The starting design was a 65-residue, three-helix minibinder set against a DUF4252 domain-containing protein from Flammeovirga.

Target sequence: MKKYFYITFLLMFTLSIVNAQAYLMSPTSSLQSLENTTQTTPKPQEPHSSETSNSPAFLKMPSTVEVDGAPIQLVDYINDFTTALNKKNYTKVSYYFIGAEKFSDDTKALKSFIDKYWCGKEEGKEYNGIICLETDDIKKIEVVSSKQLGGATYVLKHRLTTKKEKKVMVELVMQLSEQRPQFVGAL

Starting binder: SEEERERRKEYRIEIIFEIIRHMRENGESNEEIAETIRSLIELLDDGDIRELLRILLREIEREQQ

Modelled complex:
Amino acid sequence: MKKYFYITFLLMFTLSIVNAQAYLMSPTSSLQSLENTTQTTPKPQEPHSSETSNSPAFLKMPSTVEVDGAPIQLVDYINDFTTALNKKNYTKVSYYFIGAEKFSDDTKALKSFIDKYWCGKEEGKEYNGIICLETDDIKKIEVVSSKQLGGATYVLKHRLTTKKEKKVMVELVMQLSEQRPQFVGAL
Amino acid sequence: SEEERERRKEYRIEIIFEIIRHMRENGESNEEIAETIRSLIELLDDGDIRELLRILLREIEREQQ
Repeated sequence: MKKYFYITFLLMFTLSIVNAQAYLMSPTSSLQSLENTTQTTPKPQEPHSSETSNSPAFLKMPSTVEVDGAPIQLVDYINDFTTALNKKNYTKVSYYFIGAEKFSDDTKALKSFIDKYWCGKEEGKEYNGIICLETDDIKKIEVVSSKQLGGATYVLKHRLTTKKEKKVMVELVMQLSEQRPQFVGAL
Repeated sequence: SEEERERRKEYRIEIIFEIIRHMRENGESNEEIAETIRSLIELLDDGDIRELLRILLREIEREQQ
């Protein structure tokens, strides 16, 4: 409890700084009265206006997303990610995780960086302890479902199959941005 | 096991703040951030994390006033 109080204080301070910077440049009244320039249409995708038609797993996500200036079908983008991970193409995998692209040519560093994403509950067990896998333990990853958290932020539930055939359910958070969708954390 | 649970809790808290920070950097509204926080309260089953999220929600809602 004491740790969370201290962490909460520091993070609320960080939140205030970011908010204050945005408001000093575009105060709330200036945002509303800014004459056009920072009509700050965030460039996130329109998250609830499109239904993904191919799979229930992508229900409520936009069907098309922008990837480096090109329109791509979201289902194809996610399938490309799961294929890249399943085939251990870590150069490609690096582009799907925020901050990981700098390790695109360093497989060991990339695997170590994304290891933090693979914690979840074993499927089919009543005991609900958290299991954390290493990237190398993953034989297969597949998307099971998604949910909009708010705005352009979604949680995608994945099933990970280990080399020993254990199934672990992992919830990855994806944010749709103007450059490309990326995983920003796990729950 | 108790240490592992505590480390996982700290990591989840850090991720929550990173999500909110990225939402603000992307220009998402306080309404969208509040909706995200409400979704996380329903999704997560940790009482300490839920309490933290409720505190954050009050701060976001106060800023909307």

All structures and binding effects here were computed, and none was measured. The binder's first helix lay across target K116, V173, Q175, G185 and L187. Its second followed target L149 to G151, with binder T36 and S39 hydrogen bonding to the backbone there. Parts of the first and third helices also met the target's hydrophobic N-terminal stretch.

The first round tried E35->F in the binder's second helix, where the glutamate rested against target G150. My read was a large loss in predicted affinity. The ring reached target L149 as well, but the binder shifted, losing the hydrogen bond from its E28 to target A152 and the contact of its E32 with target G151. The bulk may have displaced it from this tight turn.

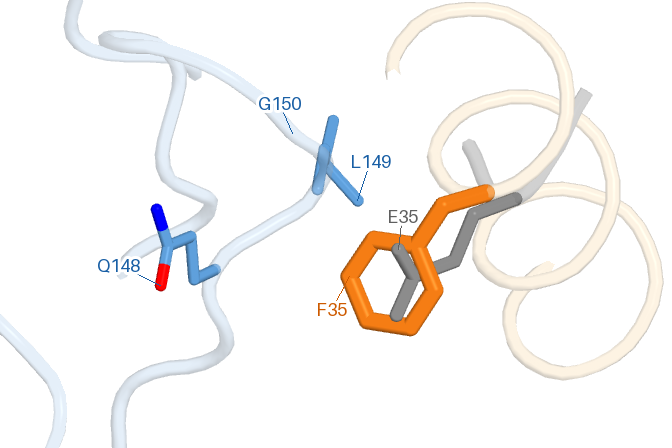
E35->F beside target Q148, L149 and G150, with the old side chain gray, the new one orange and target residues blue. Each close-up shows one of several predicted models, with close polar atoms joined by dashes; the text counts only contacts that most of the models share.

Next came R8->Q with M23->Y, both in the first helix. R8 had hydrogen bonded to the backbone of target L187, while M23 only grazed target G150, T153 and Q175. The computed effect on binding was strongly unfavorable. Q8 met target C119, I130 and C132, and Y23 hydrogen bonded to target G150 and T153. However, the binder moved, and its T36 lost the backbone pairing with target L149, while E28 and E32 also let go. The new bonds apparently could not compensate.

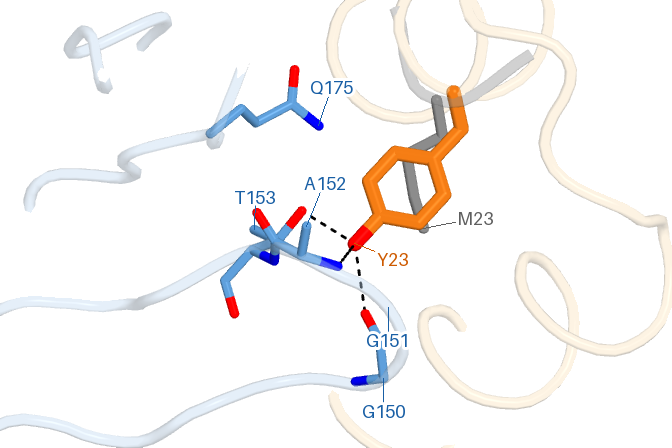
M23->Y near target G150, A152, T153 and Q175.

Round three paired R8->G, removing the side chain bonded to target L187, with L56->M, at a third-helix leucine touching target M12. Predicted affinity decreased relative to the starting design. G8 held no lasting contact, M56 met target F13, and binder I19 and H22 lost their hydrogen bonds to target Q175 as the pose changed. Glycine may have loosened the helix, though the replacements were not tested separately.

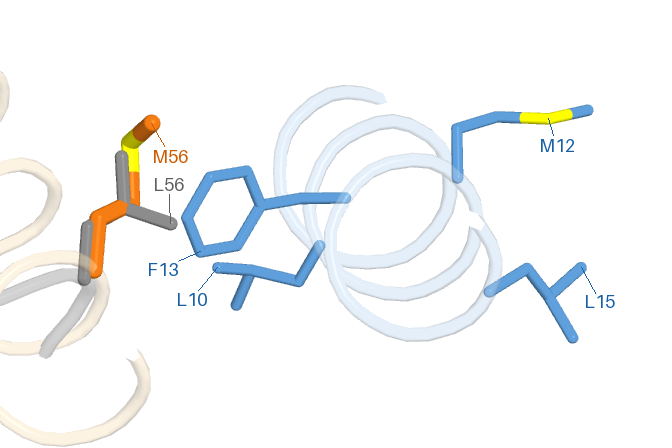
L56->M near target L10, M12, F13 and L15.

E28->A altered the loop after the first helix, where the glutamate hydrogen bonded to the backbone of target A152. I read this as a probable loss in modelled affinity. Alanine made no stable contact, and the repositioned binder lost its bonds from R8 to target L187 and from H22 to target Q175. The carboxylate probably helped fix the loop against the target.

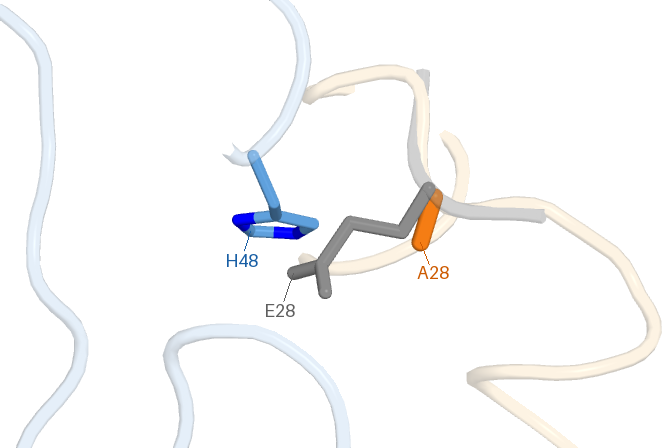
E28->A near target H48, with the old binder laid onto the new pose.

R12->H changed a first-helix arginine that only brushed target L187. Its predicted effect on binding was favorable. The histidine settled against that leucine, although binder R8 lost its backbone bond there. A compact ring plausibly covered the hydrophobic side chain better than a long, charged arginine. This became the best design so far, and H12 was carried forward.

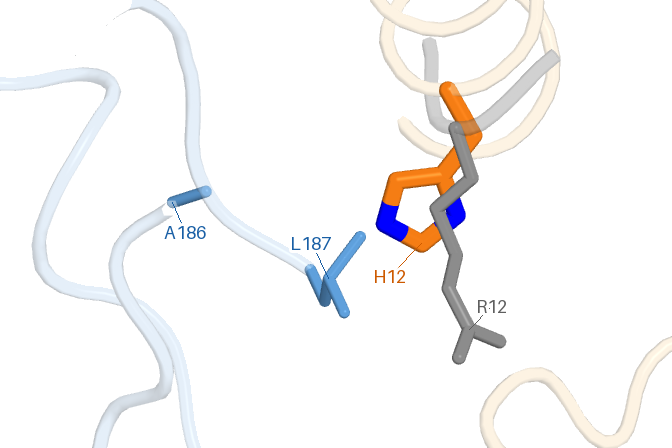
R12->H beside target A186 and L187.

Y11->R and D48->Q followed. Y11 lay against target K116 and hydrogen bonded to the backbone of target A186, whereas D48, in the third helix, had no regular partner. Against the best design so far, predicted affinity fell sharply. The variant could not be placed reliably on the target, so its contacts were unknown. Trading an aromatic ring for a positive charge beside a lysine was a likely cause, though not an isolated one.

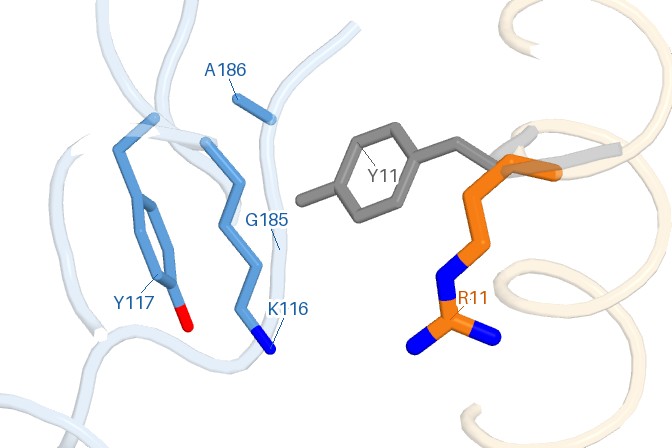
Y11->R near target K116, Y117, G185 and A186, with the variant laid onto the earlier design's pose.

Round seven tried L56->Y, at a leucine that by now had no consistent contact with the target. My reading was a loss in computed affinity. The tyrosine merely skimmed target L15. The contacts did not explain the decline.

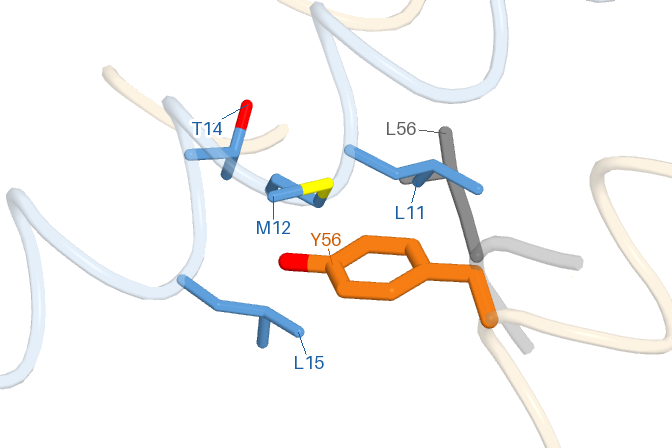
L56->Y near target L11, M12, T14 and L15.

Y11->F, at the tyrosine touching target K116 and A186, came with D48->E at the unengaged aspartate. The modelled effect on binding was unfavorable. F11 stayed against target K116 but could not hydrogen bond to A186, and E48 only brushed target Y6. Binder R8 regained its bond to target L187, while H22 lost its bond to target Q175. The missing hydroxyl probably mattered, although E48 may have contributed.

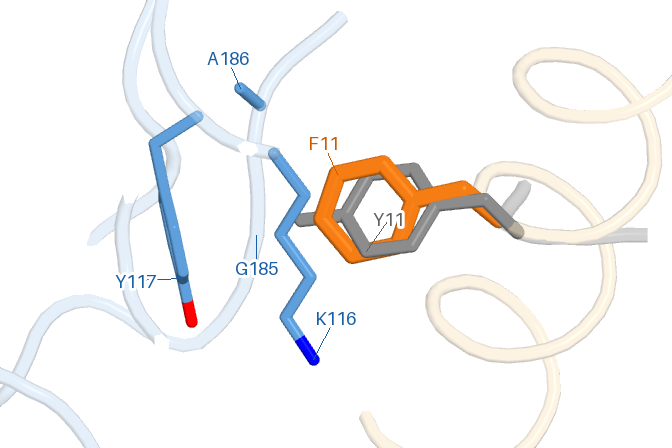
Y11->F near target K116, Y117, G185 and A186.

The next round combined E42->R, at a second-helix glutamate salt-bridged to target K147, with L56->V, at the leucine lying clear of the target. Predicted affinity went down. V56 touched target L11, but R42 put a positive charge close to target K147. Turning attraction into repulsion was the simplest explanation, though the valine's share was unknown.

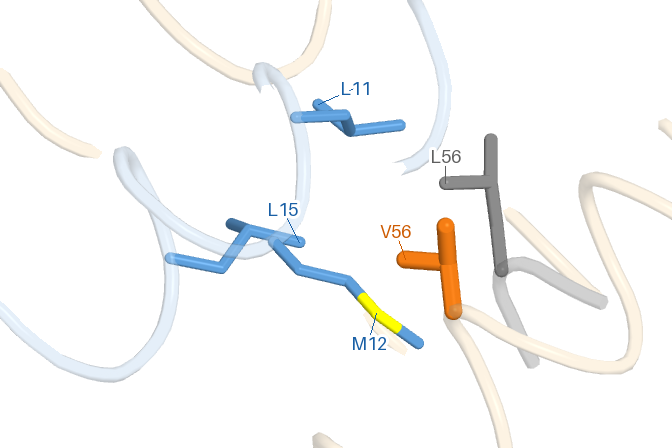
L56->V near target L11, M12 and L15.

E32->H changed the second-helix residue resting on target G151. I read the prediction as no real difference in affinity, and the replacement was not kept. Histidine made the same contact, while binder H22 lost its bond to target Q175. Lying against a glycine apparently did not require a negative charge.

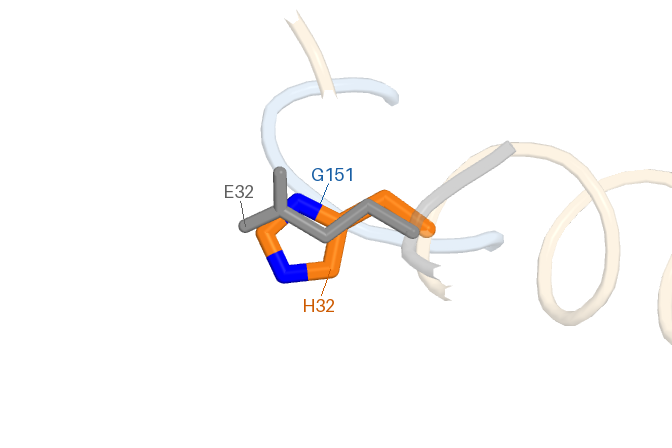
E32->H beside target G151.

Round eleven tried I15->V and L43->Y. I15, in the first helix, covered target G185 and A186, and L43, in the second, touched target L187. The computed effect on binding was essentially null, so neither was adopted. V15 retained only target G185, while Y43 added target V155 and a hydrogen bond to target E171. The binder shifted and its H22 lost the bond to target Q175, so gains and losses may have cancelled.

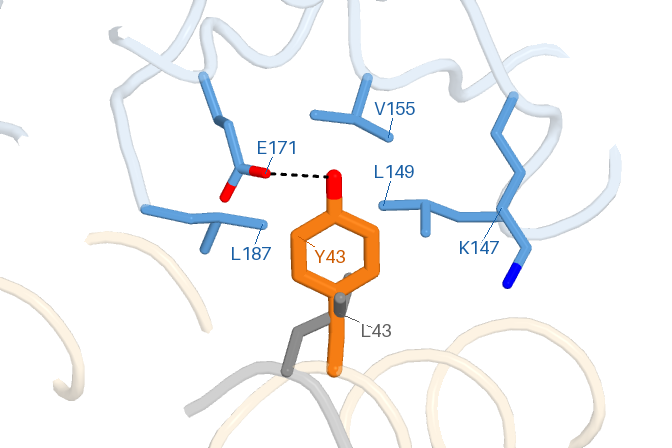
L43->Y among target K147, L149, V155, E171 and L187.

K9->Q and I19->L both fell in the first helix. K9 had no lasting partner, while I19 sat against target V173 and made a backbone hydrogen bond to target Q175. Modelled affinity decreased relative to the best design so far. Q9 remained free, and L19 touched target T153 and V173 but lacked the bond to Q175. Despite a new salt bridge from binder D45 to target K121, leucine's different branching may have seated the helix less well.

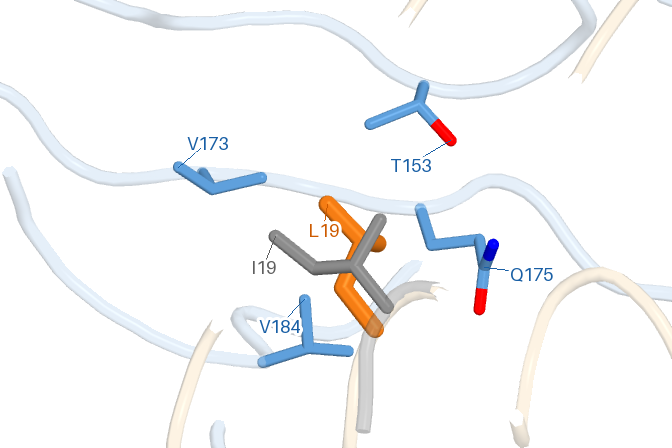
I19->L near target T153, V173, Q175 and V184.

I13->V, at a first-helix position then free of the target, was tried with E35->F, at the glutamate against target G150. My read was a probable loss in predicted affinity. V13 met target Y4, and F35 again spread onto target L149. The pose moved, breaking the bond from binder H22 to target Q175. This agreed with the first round in suggesting that the ring fitted poorly.

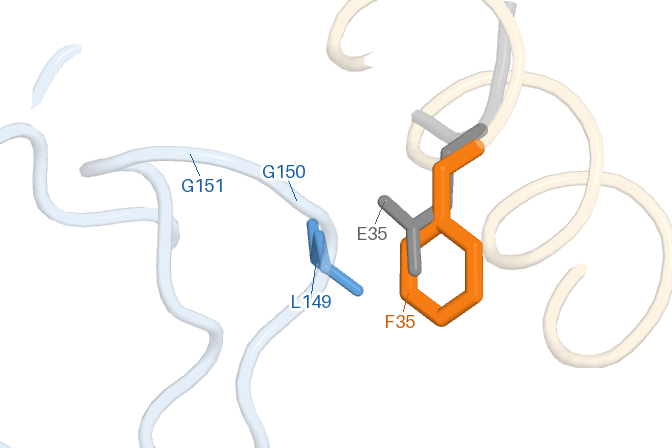
E35->F beside target L149, G150 and G151.

Round fourteen joined L43->N, at the leucine touching target L187, with L56->K, at the one without a target partner. The predicted effect on binding was strongly unfavorable. N43 left target L187 to hydrogen bond with target K147, and K56 found nothing. As the binder shifted, its Y11 and I19 lost their bonds to target A186 and Q175. Removing hydrophobic cover from L187 was a plausible cause, though replacing L56 had also cost something on its own.

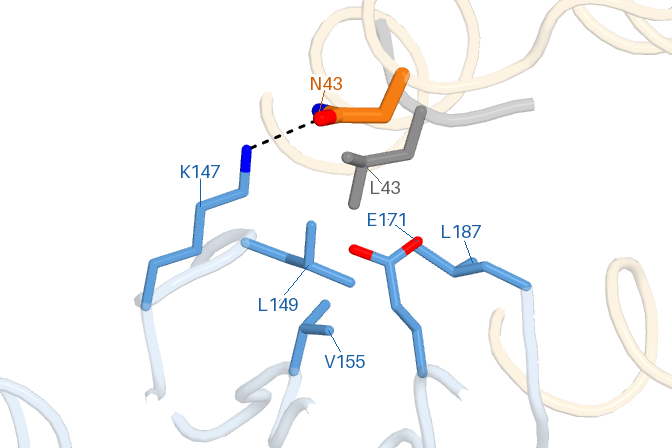
L43->N among target K147, L149, V155, E171 and L187.

I13->R and E18->M changed first-helix residues that had no sustained target contact. Predicted affinity increased over the best design so far. R13 lay against target Y6, and M18 against target V184. In the adjusted pose, binder R8 recovered its bond to target L187 and binder L40 reached target L149. Arginine stacks well on aromatic rings, and methionine suits a valine better than glutamate does, so either could have helped. Both were carried forward with H12.

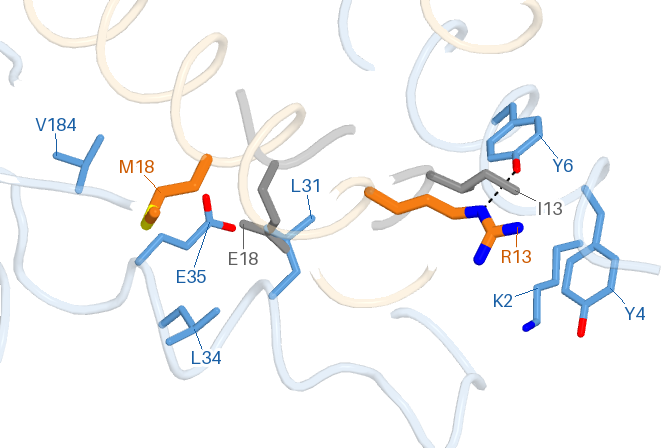
I13->R and E18->M, shown with target K2, Y4, Y6 and V184, among others.

G27->V, at a loop glycine away from the target, came with L43->Y, at the leucine on target L187. I read this as a loss in computed affinity. V27 stayed unengaged, and in a shifted pose Y43 touched target L149, V155, E171 and L187 without its earlier hydrogen bond. Since the tyrosine had been tolerated in another pairing, valine may have strained a turn that needed glycine, but this was not isolated.

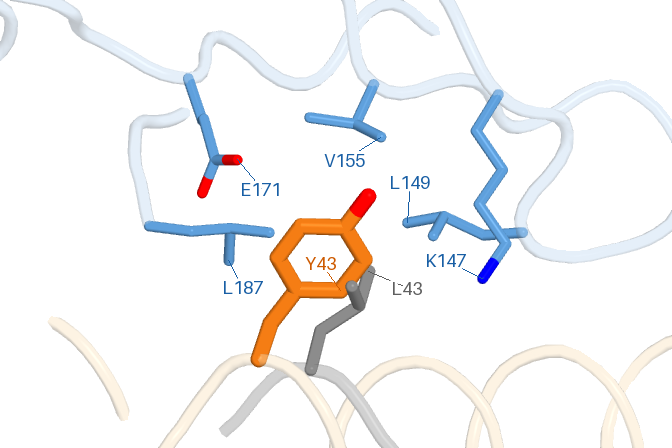
L43->Y near target K147, L149, V155, E171 and L187.

E63->K reversed a charge near the end of the third helix, where the glutamate had no regular target contact. The modelled effect on binding was strongly unfavorable. K63 only grazed target L15, yet the binder moved, and its R8, H22 and E42 lost their bonds to target L187, Q175 and K147. The local contacts did not explain such distant changes.

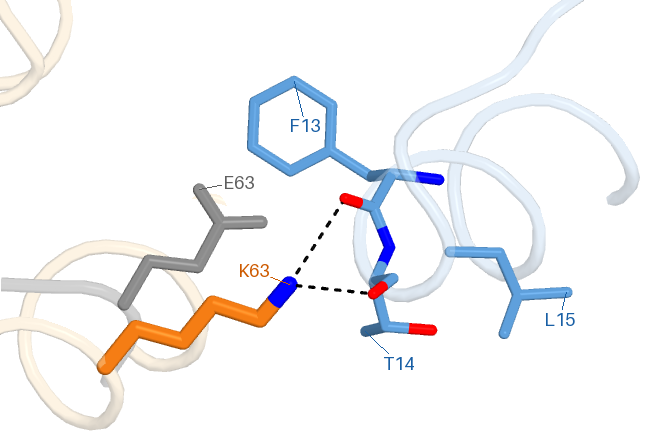
E63->K near target F13, T14 and L15, with the old binder laid onto the new pose.

N26->T changed the end of the first helix, where asparagine lightly touched target L176. Predicted affinity dropped steeply against the best design so far. T26 had no stable contact, and the binder shifted, with its H22 leaning on target Q175. So light a contact hardly accounted for the drop, and the branched threonine may instead have disturbed the helix end.

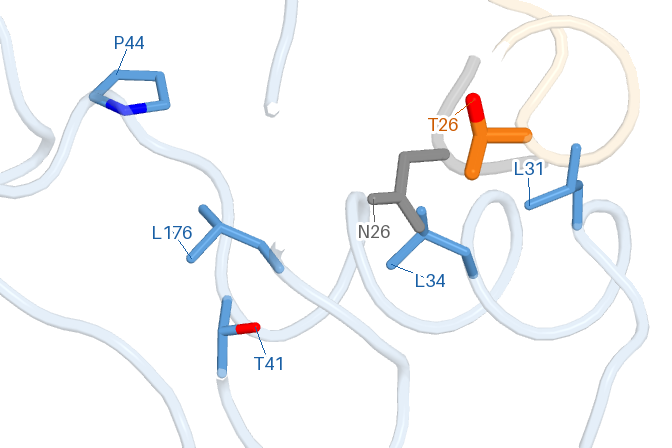
N26->T shown with target L176, L31, L34, T41 and P44.

The best design overall came from round fifteen and carried R12->H, I13->R and E18->M. It had a confidently modelled interface and was predicted to bind far better than the start.

Final binder: SEEERERRKEYHREIIFMIIRHMRENGESNEEIAETIRSLIELLDDGDIRELLRILLREIEREQQ

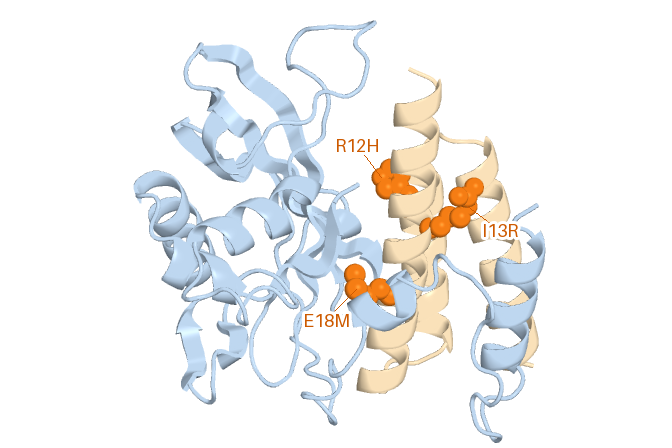
The final complex, with the target pale blue, the binder pale orange and the side chains that differ from the start as orange spheres.

The predictions favored a binder that covered the target's exposed hydrophobic residues while holding its backbone. Around target L187, that meant histidine at binder position 12 and leucines at 40, 43 and 44. Along the first helix, it meant tyrosine at 11 bonding to target A186 and isoleucine at 19 against target V173. Arginine at 13 and methionine at 18, favored as a pair, extended the interface to target Y6 and V184. Binder E28, T36 and S39 supplied hydrogen bonds to the backbone from target L149 to A152, and an acidic residue at 42 complemented target K147.

The predictions disfavored phenylalanine at binder position 35, alanine at 28 and, with less certainty, a positive charge at 11 or 42 or a small polar residue at 43. They also argued for leaving N26, G27, L56 and E63 alone, although these touched the target little or not at all. Added contacts were seldom favored when they came at the expense of the existing hydrogen bonds to the target's backbone.